Side-chain swaps in a nanobody against a VapC toxin

The target is a type II toxin-antitoxin system VapC family toxin from Lautropia: MNILCDTHVLLWFLDGQTRRFPAETLGLLMDEGNTLHYSDASIWEIAIKFKQKRPDFPYDPQHTVDALNDQEFLQVPIRLRHILETMKLPAVHGDPFDRLLLAQARADGFLLLTADRRILQYQDVLVRAV

The starting nanobody is: EVQLVESGGGLVQAGGSLRLFCAASGFTSGYLFSAWLRQAPGKRREWVALIWRNGNTAYADSVKDRFTISRDNAKNTVSLQMNSLKPEDTAIYFCARFRRRRLSLWGQGTQVTVSS

In silico complex, binder last:
């Protein structure tokens, strides 16, 4: 199964912040039969937050990319088709990064693994909330 | 290359406790977390407890609040304290390291048998 992880899922898995992770979610992430992906949108979100120098966000974007590649997560570049797909999503409160992730999952047929339960309302995309 | 060896298994009555040990030989790098897994007869291997390099832990729902994973960096060991054991905990227990999207398994594991 091809899984696209949202930004929080990536960081929580790499850092072991597991209190929001159901055991089933860890099982999906550990299953060698699944191919895990990260989006350029998530790396951009991490870079923005890291540059703010908050003590509660110590995640260096380059170190995060290196860790993801070392764990064989596959990069999903942002493409024009993904950007245009966001126009088909309902107008709902939403982080533009989460909307782009949802659009990528919809356009490319990923299972989107997300921390945001509001994304479950997009019923034409296979979504799993953590 | 790292070799992990499990020990501490045995026969115990329901309600009892056991402590498993996983000794590492050699240098380890690039792993994300250490794991205990178990395989009961006729069942798939399942993860039980995880410990990340930063000390964060996770547990399968079936063992939460009964099992405790810990690490001793000085002795290069990972251990699993198992309390309030139940017959359904009967399995071969394996320790492993998670790296490059895979777990590494060592040896034959250690048998834990919980009698009713």
């Amino acid at each position: 199964m091809n899984i696209l992880c949202d930004t929080h899922v990536l960081l929580w898995f790499l850092d072991g912040q597991t209190r929001r992770f159901p055991a089933e979610t860890l099982g999906l992430l550990m299953d060698e039969g699944n191919t895990l992906h990260y989006s350029d949108a998530s790396i951009w979100e991490i870079a923005i937050k890291f540059k703010q120098k908050r003590p509660d966000f110590p995640y260096d974007p380059q170190h995060t990319v290196d860790a993801l590649n070392d764990q064989e997560f596959l990069q999903v570049p942002i493409r024009l088709r993904h950007i245009l797909e966001t126009m088909k999503l309902p107008a709902v409160h939403g982080d533009p990064f989460d909307r782009l992730l949802l659009a990528q999952a919809r356009a490319d047929g990923f299972l989107l693994l997300t921390a945001d339960r509001r994304i479950l309302q997009y019923q034409d995309v296979l979504v799993r909330a953590v | 290359e790292v070799q992990l060896v499990e020990s501490g298994g045995g026969l115990v009555q329901a309600g009892g406790s056991l402590r498993l040990f996983c000794a590492a030989s050699g240098f380890t790098s690039g792993y994300l977390f250490s794991a205990w897994l178990r395989q009961a007869p006729g069942k798939r291997r399942e993860w039980v407890a995880l410990i990340w390099r930063n000390g964060n832990t996770a547990y399968a729902d079936s063992v939460k609040d009964r099992f405790t994973i810990s690490r001793d960096n000085a002795k290069n060991t990972v251990s699993l304290q198992m309390n309030s054991l139940k017959p359904e905990d009967t399995a071969i227990y394996f320790c492993a390291r998670f790296r490059r999207r895979r777990l590494s398994l060592w040896g034959q594991g250690t048998q834990v048998t919980v009698s009713s």

The site includes the target's helical residues Phe13, Leu14, Thr18, Leu26, Met30 and Gln71, with Gly16, Glu32 and Glu72 in loops. Numbering runs sequentially along each chain, without an antibody scheme. All structures and binding changes here are computed, not measured. The starting nanobody is the current lead until a trial improves on it.

1. Binder Arg100, in CDR3, makes a salt bridge with target Glu72 and a backbone hydrogen bond to Gln71. Is glycine in its place predicted to bind better or worse? Better, and this variant becomes the current lead. The salt bridge goes but the backbone bond stays, so glycine's flexibility may be worth more here than the charge.

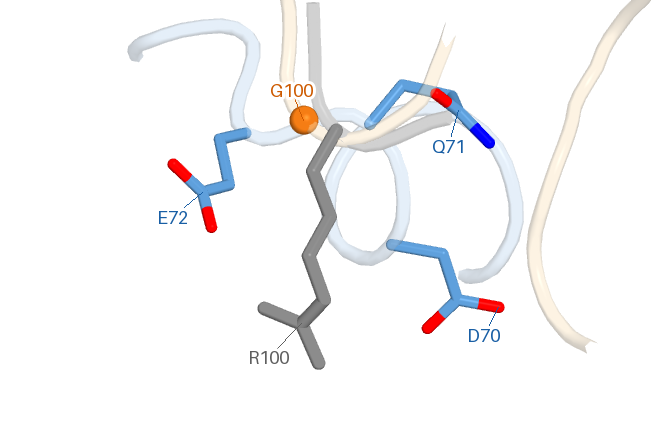
Glycine (orange) replaces Arg100 (gray) beside target Asp70, Gln71 and Glu72 (blue). Dashes in these pictures mark polar contacts in a single prediction; the text follows the consensus of the predictions, so the two can differ.

2. Binder Leu50, in CDR2, rests against target Met30. Does isoleucine in its place weaken predicted binding? Yes, greatly. Isoleucine still reaches Met30, but CDR3 loses hydrogen bonds to target Gln71 and Glu72. Branching nearer the backbone may shift how the nanobody sits.

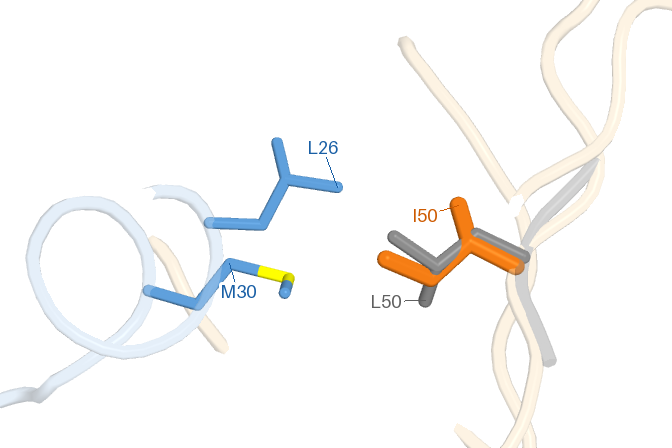
Isoleucine replaces Leu50 near target Leu26 and Met30.

3. Binder Leu32, in CDR1, nestles against target Phe13, Leu14 and Gln71. Is phenylalanine in its place a gain, a loss or a wash? A large predicted loss. The ring misses Phe13, binder Trp47 leaves target Met30, and the backbone bond to Gln71 passes from binder Gly100 to Arg99. The ring probably fits this space poorly.

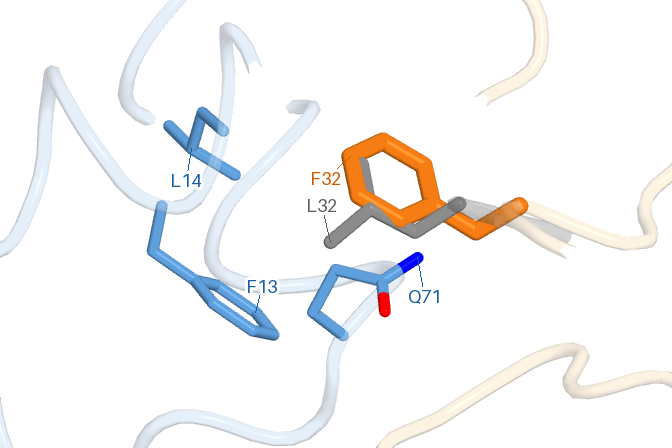
Phenylalanine replaces Leu32 beside target Phe13, Leu14 and Gln71.

4. Binder Leu103, in CDR3, has no lasting contact with the target. Would alanine in its place bind better or worse? Far worse, by prediction. Alanine makes no steady contact either. Some contacts form elsewhere, while binder Leu32 loses target Leu14 and binder Arg101 loses its bond to target Glu72. Direct contacts don't explain this, though leucine may support the loop's shape.

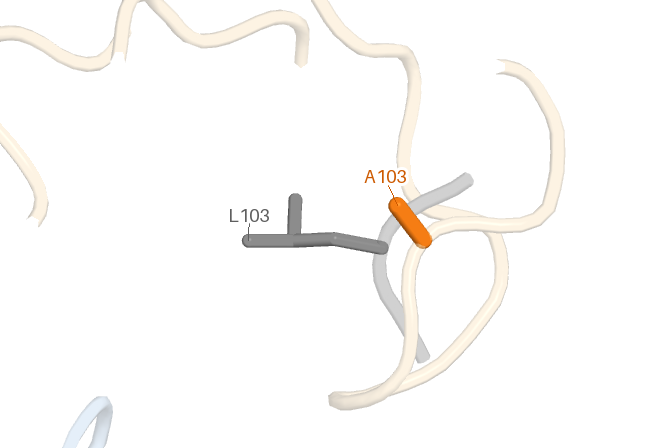
Alanine replaces Leu103, with the old binder laid onto the new pose and no target residue close enough to draw.

5. Binder Trp52, in CDR2, lies against target Phe13, Gly16 and Thr18 and hydrogen-bonds to the Phe13 backbone. Is valine in its place expected to bind less well? Yes, much less well, and no reliable pose emerges. Valine is probably too short to cover this patch, and its side chain cannot donate a hydrogen bond.

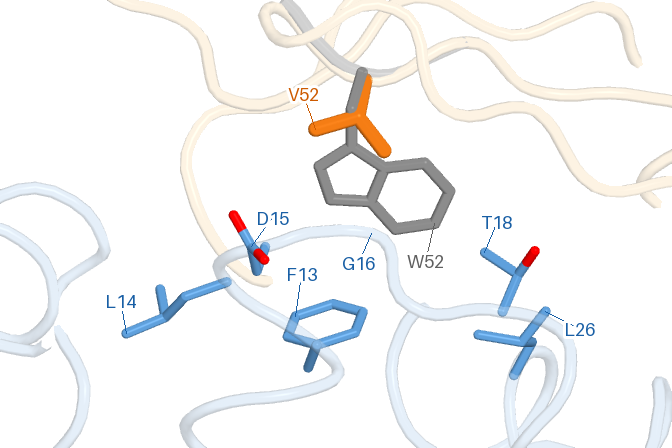
Valine replaces Trp52 near target Phe13, Gly16 and Thr18, with the variant laid onto the earlier design's pose.

6. What about threonine in place of the same Trp52: gain, loss or wash? A large predicted loss, with no dependable placement on the target. Threonine has a hydroxyl, but likely lacks both the reach to use it and a ring's broad surface.

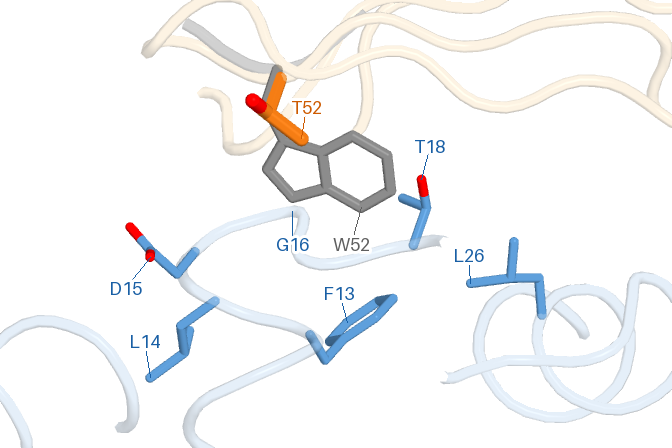
Threonine replaces Trp52 near target Phe13, Gly16 and Thr18, with the variant laid onto the earlier design's pose.

7. Binder Phe33, in CDR1, presses on target Phe13 and Met30. Does tryptophan in its place make predicted binding better or worse? Far worse. The modelled complex is too uncertain to read contacts from, but the double ring may be too bulky for this spot.

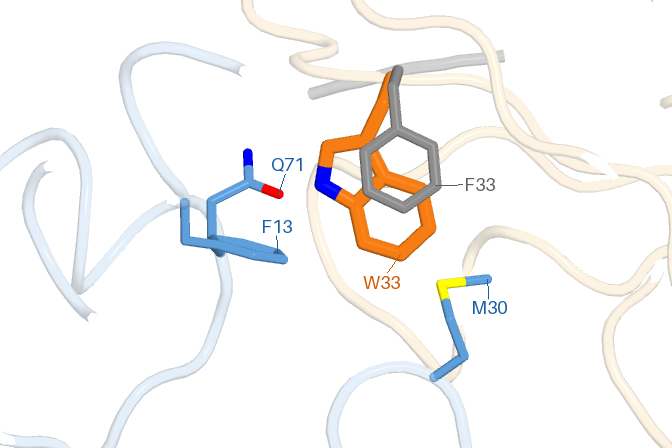
Tryptophan replaces Phe33 near target Phe13, Met30 and Gln71.

8. Does lysine in place of binder Leu32, which touches target Phe13, Leu14 and Gln71, lower predicted binding? Yes, sharply, and the pose becomes uncertain. Burying a charge against these largely hydrophobic neighbours is probably costly.

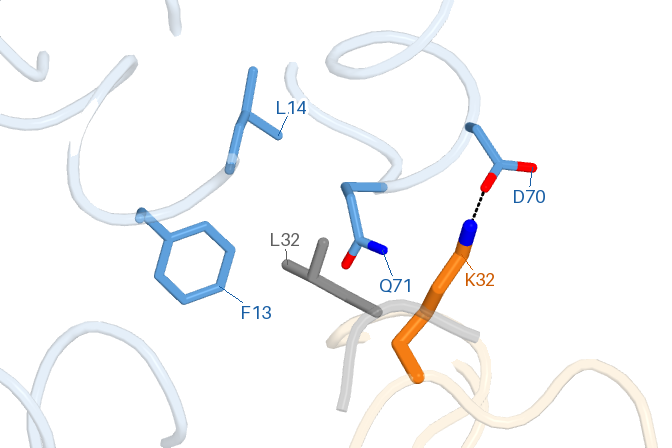
Lysine replaces Leu32 near target Phe13, Leu14, Asp70 and Gln71.

9. Binder Arg102, in CDR3, only grazes target Glu32. Is histidine in its place a gain, a loss or a wash? A predicted wash, so the current lead keeps arginine. Histidine sits more fully against Glu32, but this peripheral contact seems to add little.

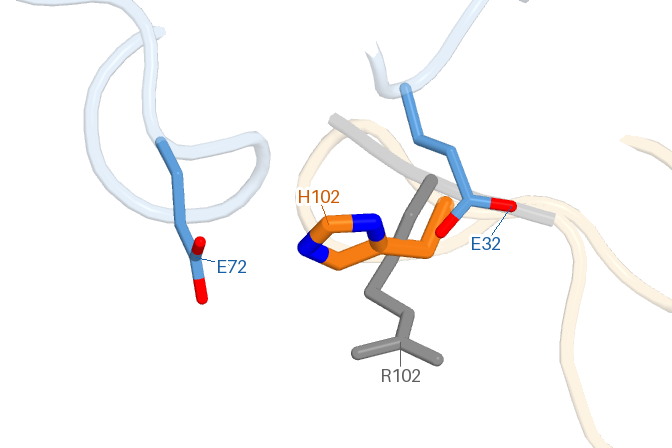
Histidine replaces Arg102 near target Glu32 and Glu72.

10. Binder Ala58, in CDR2, sits against target Thr18. Is serine in its place expected to bind better or worse? Worse. Serine merely brushes target Thr18 and Leu26, and binder Trp52 and Arg101 lose their bonds to the backbone of target Phe13 and Glu72, respectively. A nonpolar methyl may suit this spot better than a hydroxyl.

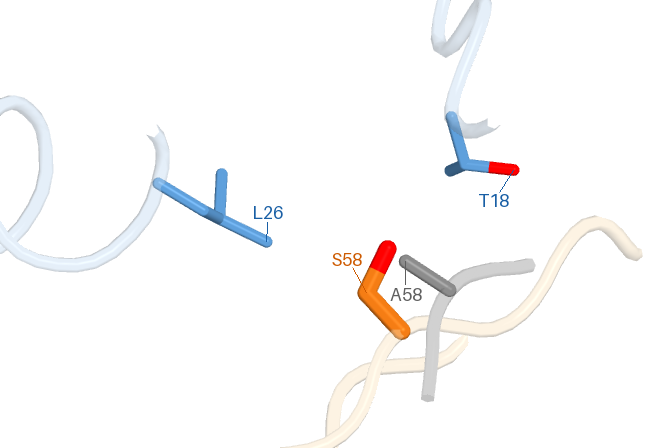
Serine replaces Ala58 near target Thr18 and Leu26.

11. Binder Phe98, in CDR3, contacts target Phe13 and Met30. Does tyrosine in its place bind less well? No, it is predicted to bind better, and it joins Gly100 in the current lead. The ring keeps both contacts and adds a hydrogen bond to the backbone of target Leu29. The hydroxyl probably helps because it finds a partner without disturbing the packing.

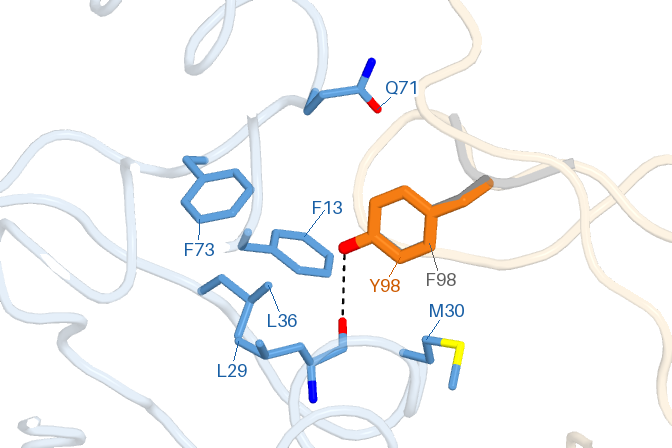
Tyrosine replaces Phe98 near target Phe13, Leu29 and Met30.

12. Binder Gly30, in CDR1, makes a backbone hydrogen bond to target Gln71. Is lysine in its place a gain, a loss or a wash? A wash by prediction, so glycine stays. Lysine keeps that bond and leans on target Asp70, forming a salt bridge. Water may compete for this pair and leave little net benefit.

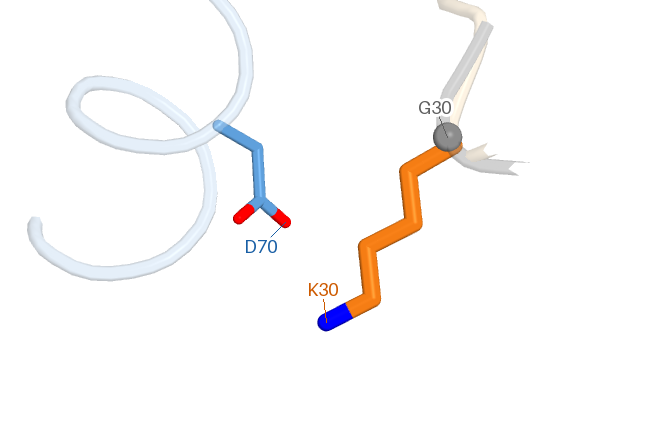
Lysine replaces Gly30 beside target Asp70.

13. Would glutamate in place of binder Leu32, the neighbour of target Phe13, Leu14 and Gln71, bind better or worse? Far worse, by prediction. Glutamate keeps only a faint touch on Gln71. Binder Arg44 gains a salt bridge with target Asp31, but hydrogen bonds from CDR1 to Gln71 and from CDR2 to target Asp15 disappear. Taken with the phenylalanine and lysine trials, this suggests that both leucine's shape and its hydrophobicity matter.

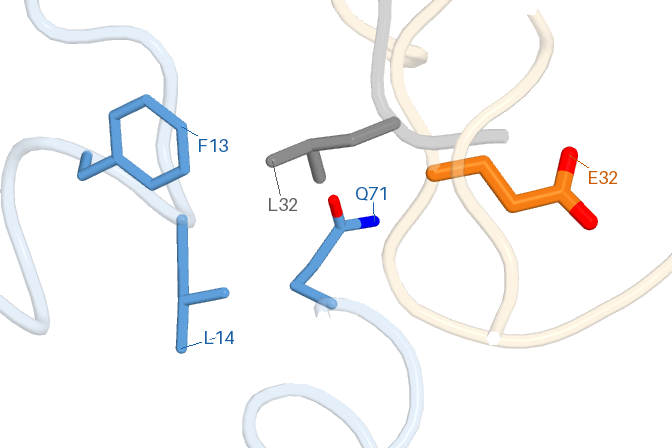
Glutamate replaces Leu32 near target Phe13, Leu14 and Gln71.

14. Does alanine in place of binder Leu50, which rests on target Met30, reduce predicted binding? Yes, by a wide margin. Alanine has no steady hold on the target. The binder picks up bonds to target Asp31 but loses contact with Ala23 and a bond to Asp15. Since isoleucine also fares badly, the position seems to need leucine's particular length and branching.

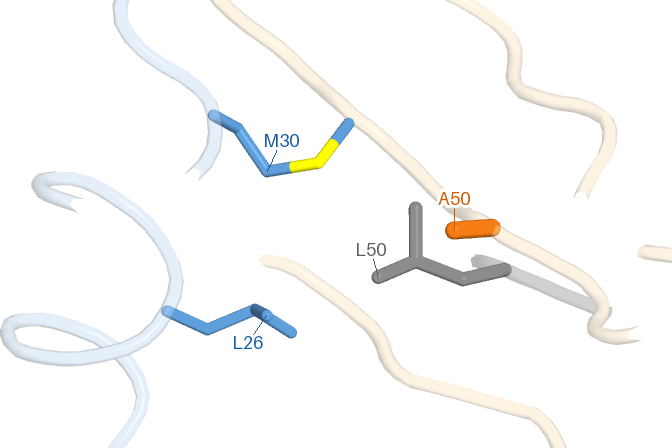
Alanine replaces Leu50 near target Leu26 and Met30.

15. Binder Trp52 covers target Phe13, Gly16 and Thr18 and bonds to the Phe13 backbone. Is tyrosine in its place a gain, a loss or a wash? A predicted gain, and the swap enters the current lead. Tyrosine keeps all those interactions, likely because it has the ring and reach that valine and threonine lack. Binder Asn54 and Asn56 lose some contacts with target Asp15 and Gly16, so the contacts don't explain its advantage over tryptophan.

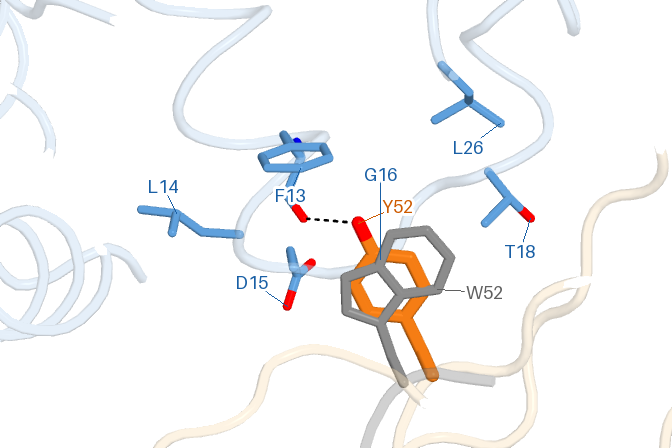
Tyrosine replaces Trp52 near target Phe13, Asp15, Gly16 and Thr18.

The best design overall carries Tyr52, Tyr98 and Gly100. It is predicted to bind far better than the starting nanobody, with a confidently modelled interface. Its sequence is: EVQLVESGGGLVQAGGSLRLFCAASGFTSGYLFSAWLRQAPGKRREWVALIYRNGNTAYADSVKDRFTISRDNAKNTVSLQMNSLKPEDTAIYFCARYRGRRLSLWGQGTQVTVSS

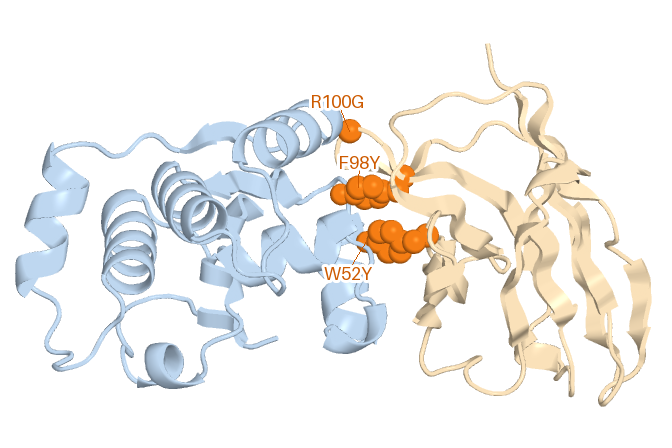
The final complex shows the target in pale blue and the binder in pale orange, with side chains that differ from the start as orange spheres.

What does this target want from a binder? The predictions favor close hydrophobic packing around target Phe13 and Met30, supplied by binder Leu32, Phe33 and Leu50, with framework Trp47 alongside. At binder positions 52 and 98 they favor tyrosine, whose ring packs while its hydroxyl can reach the target's backbone. They also favor alanine at 58, glycine at 100, and leucine at 103, which touches target Met30 in the final model.

The predictions argue against charge at binder position 32, larger rings at 32 or 33, isoleucine or alanine at 50, and short side chains at 52. Positions 30 and 102 tolerate the swaps tried, but neither a new salt bridge nor extra contact there improves predicted binding.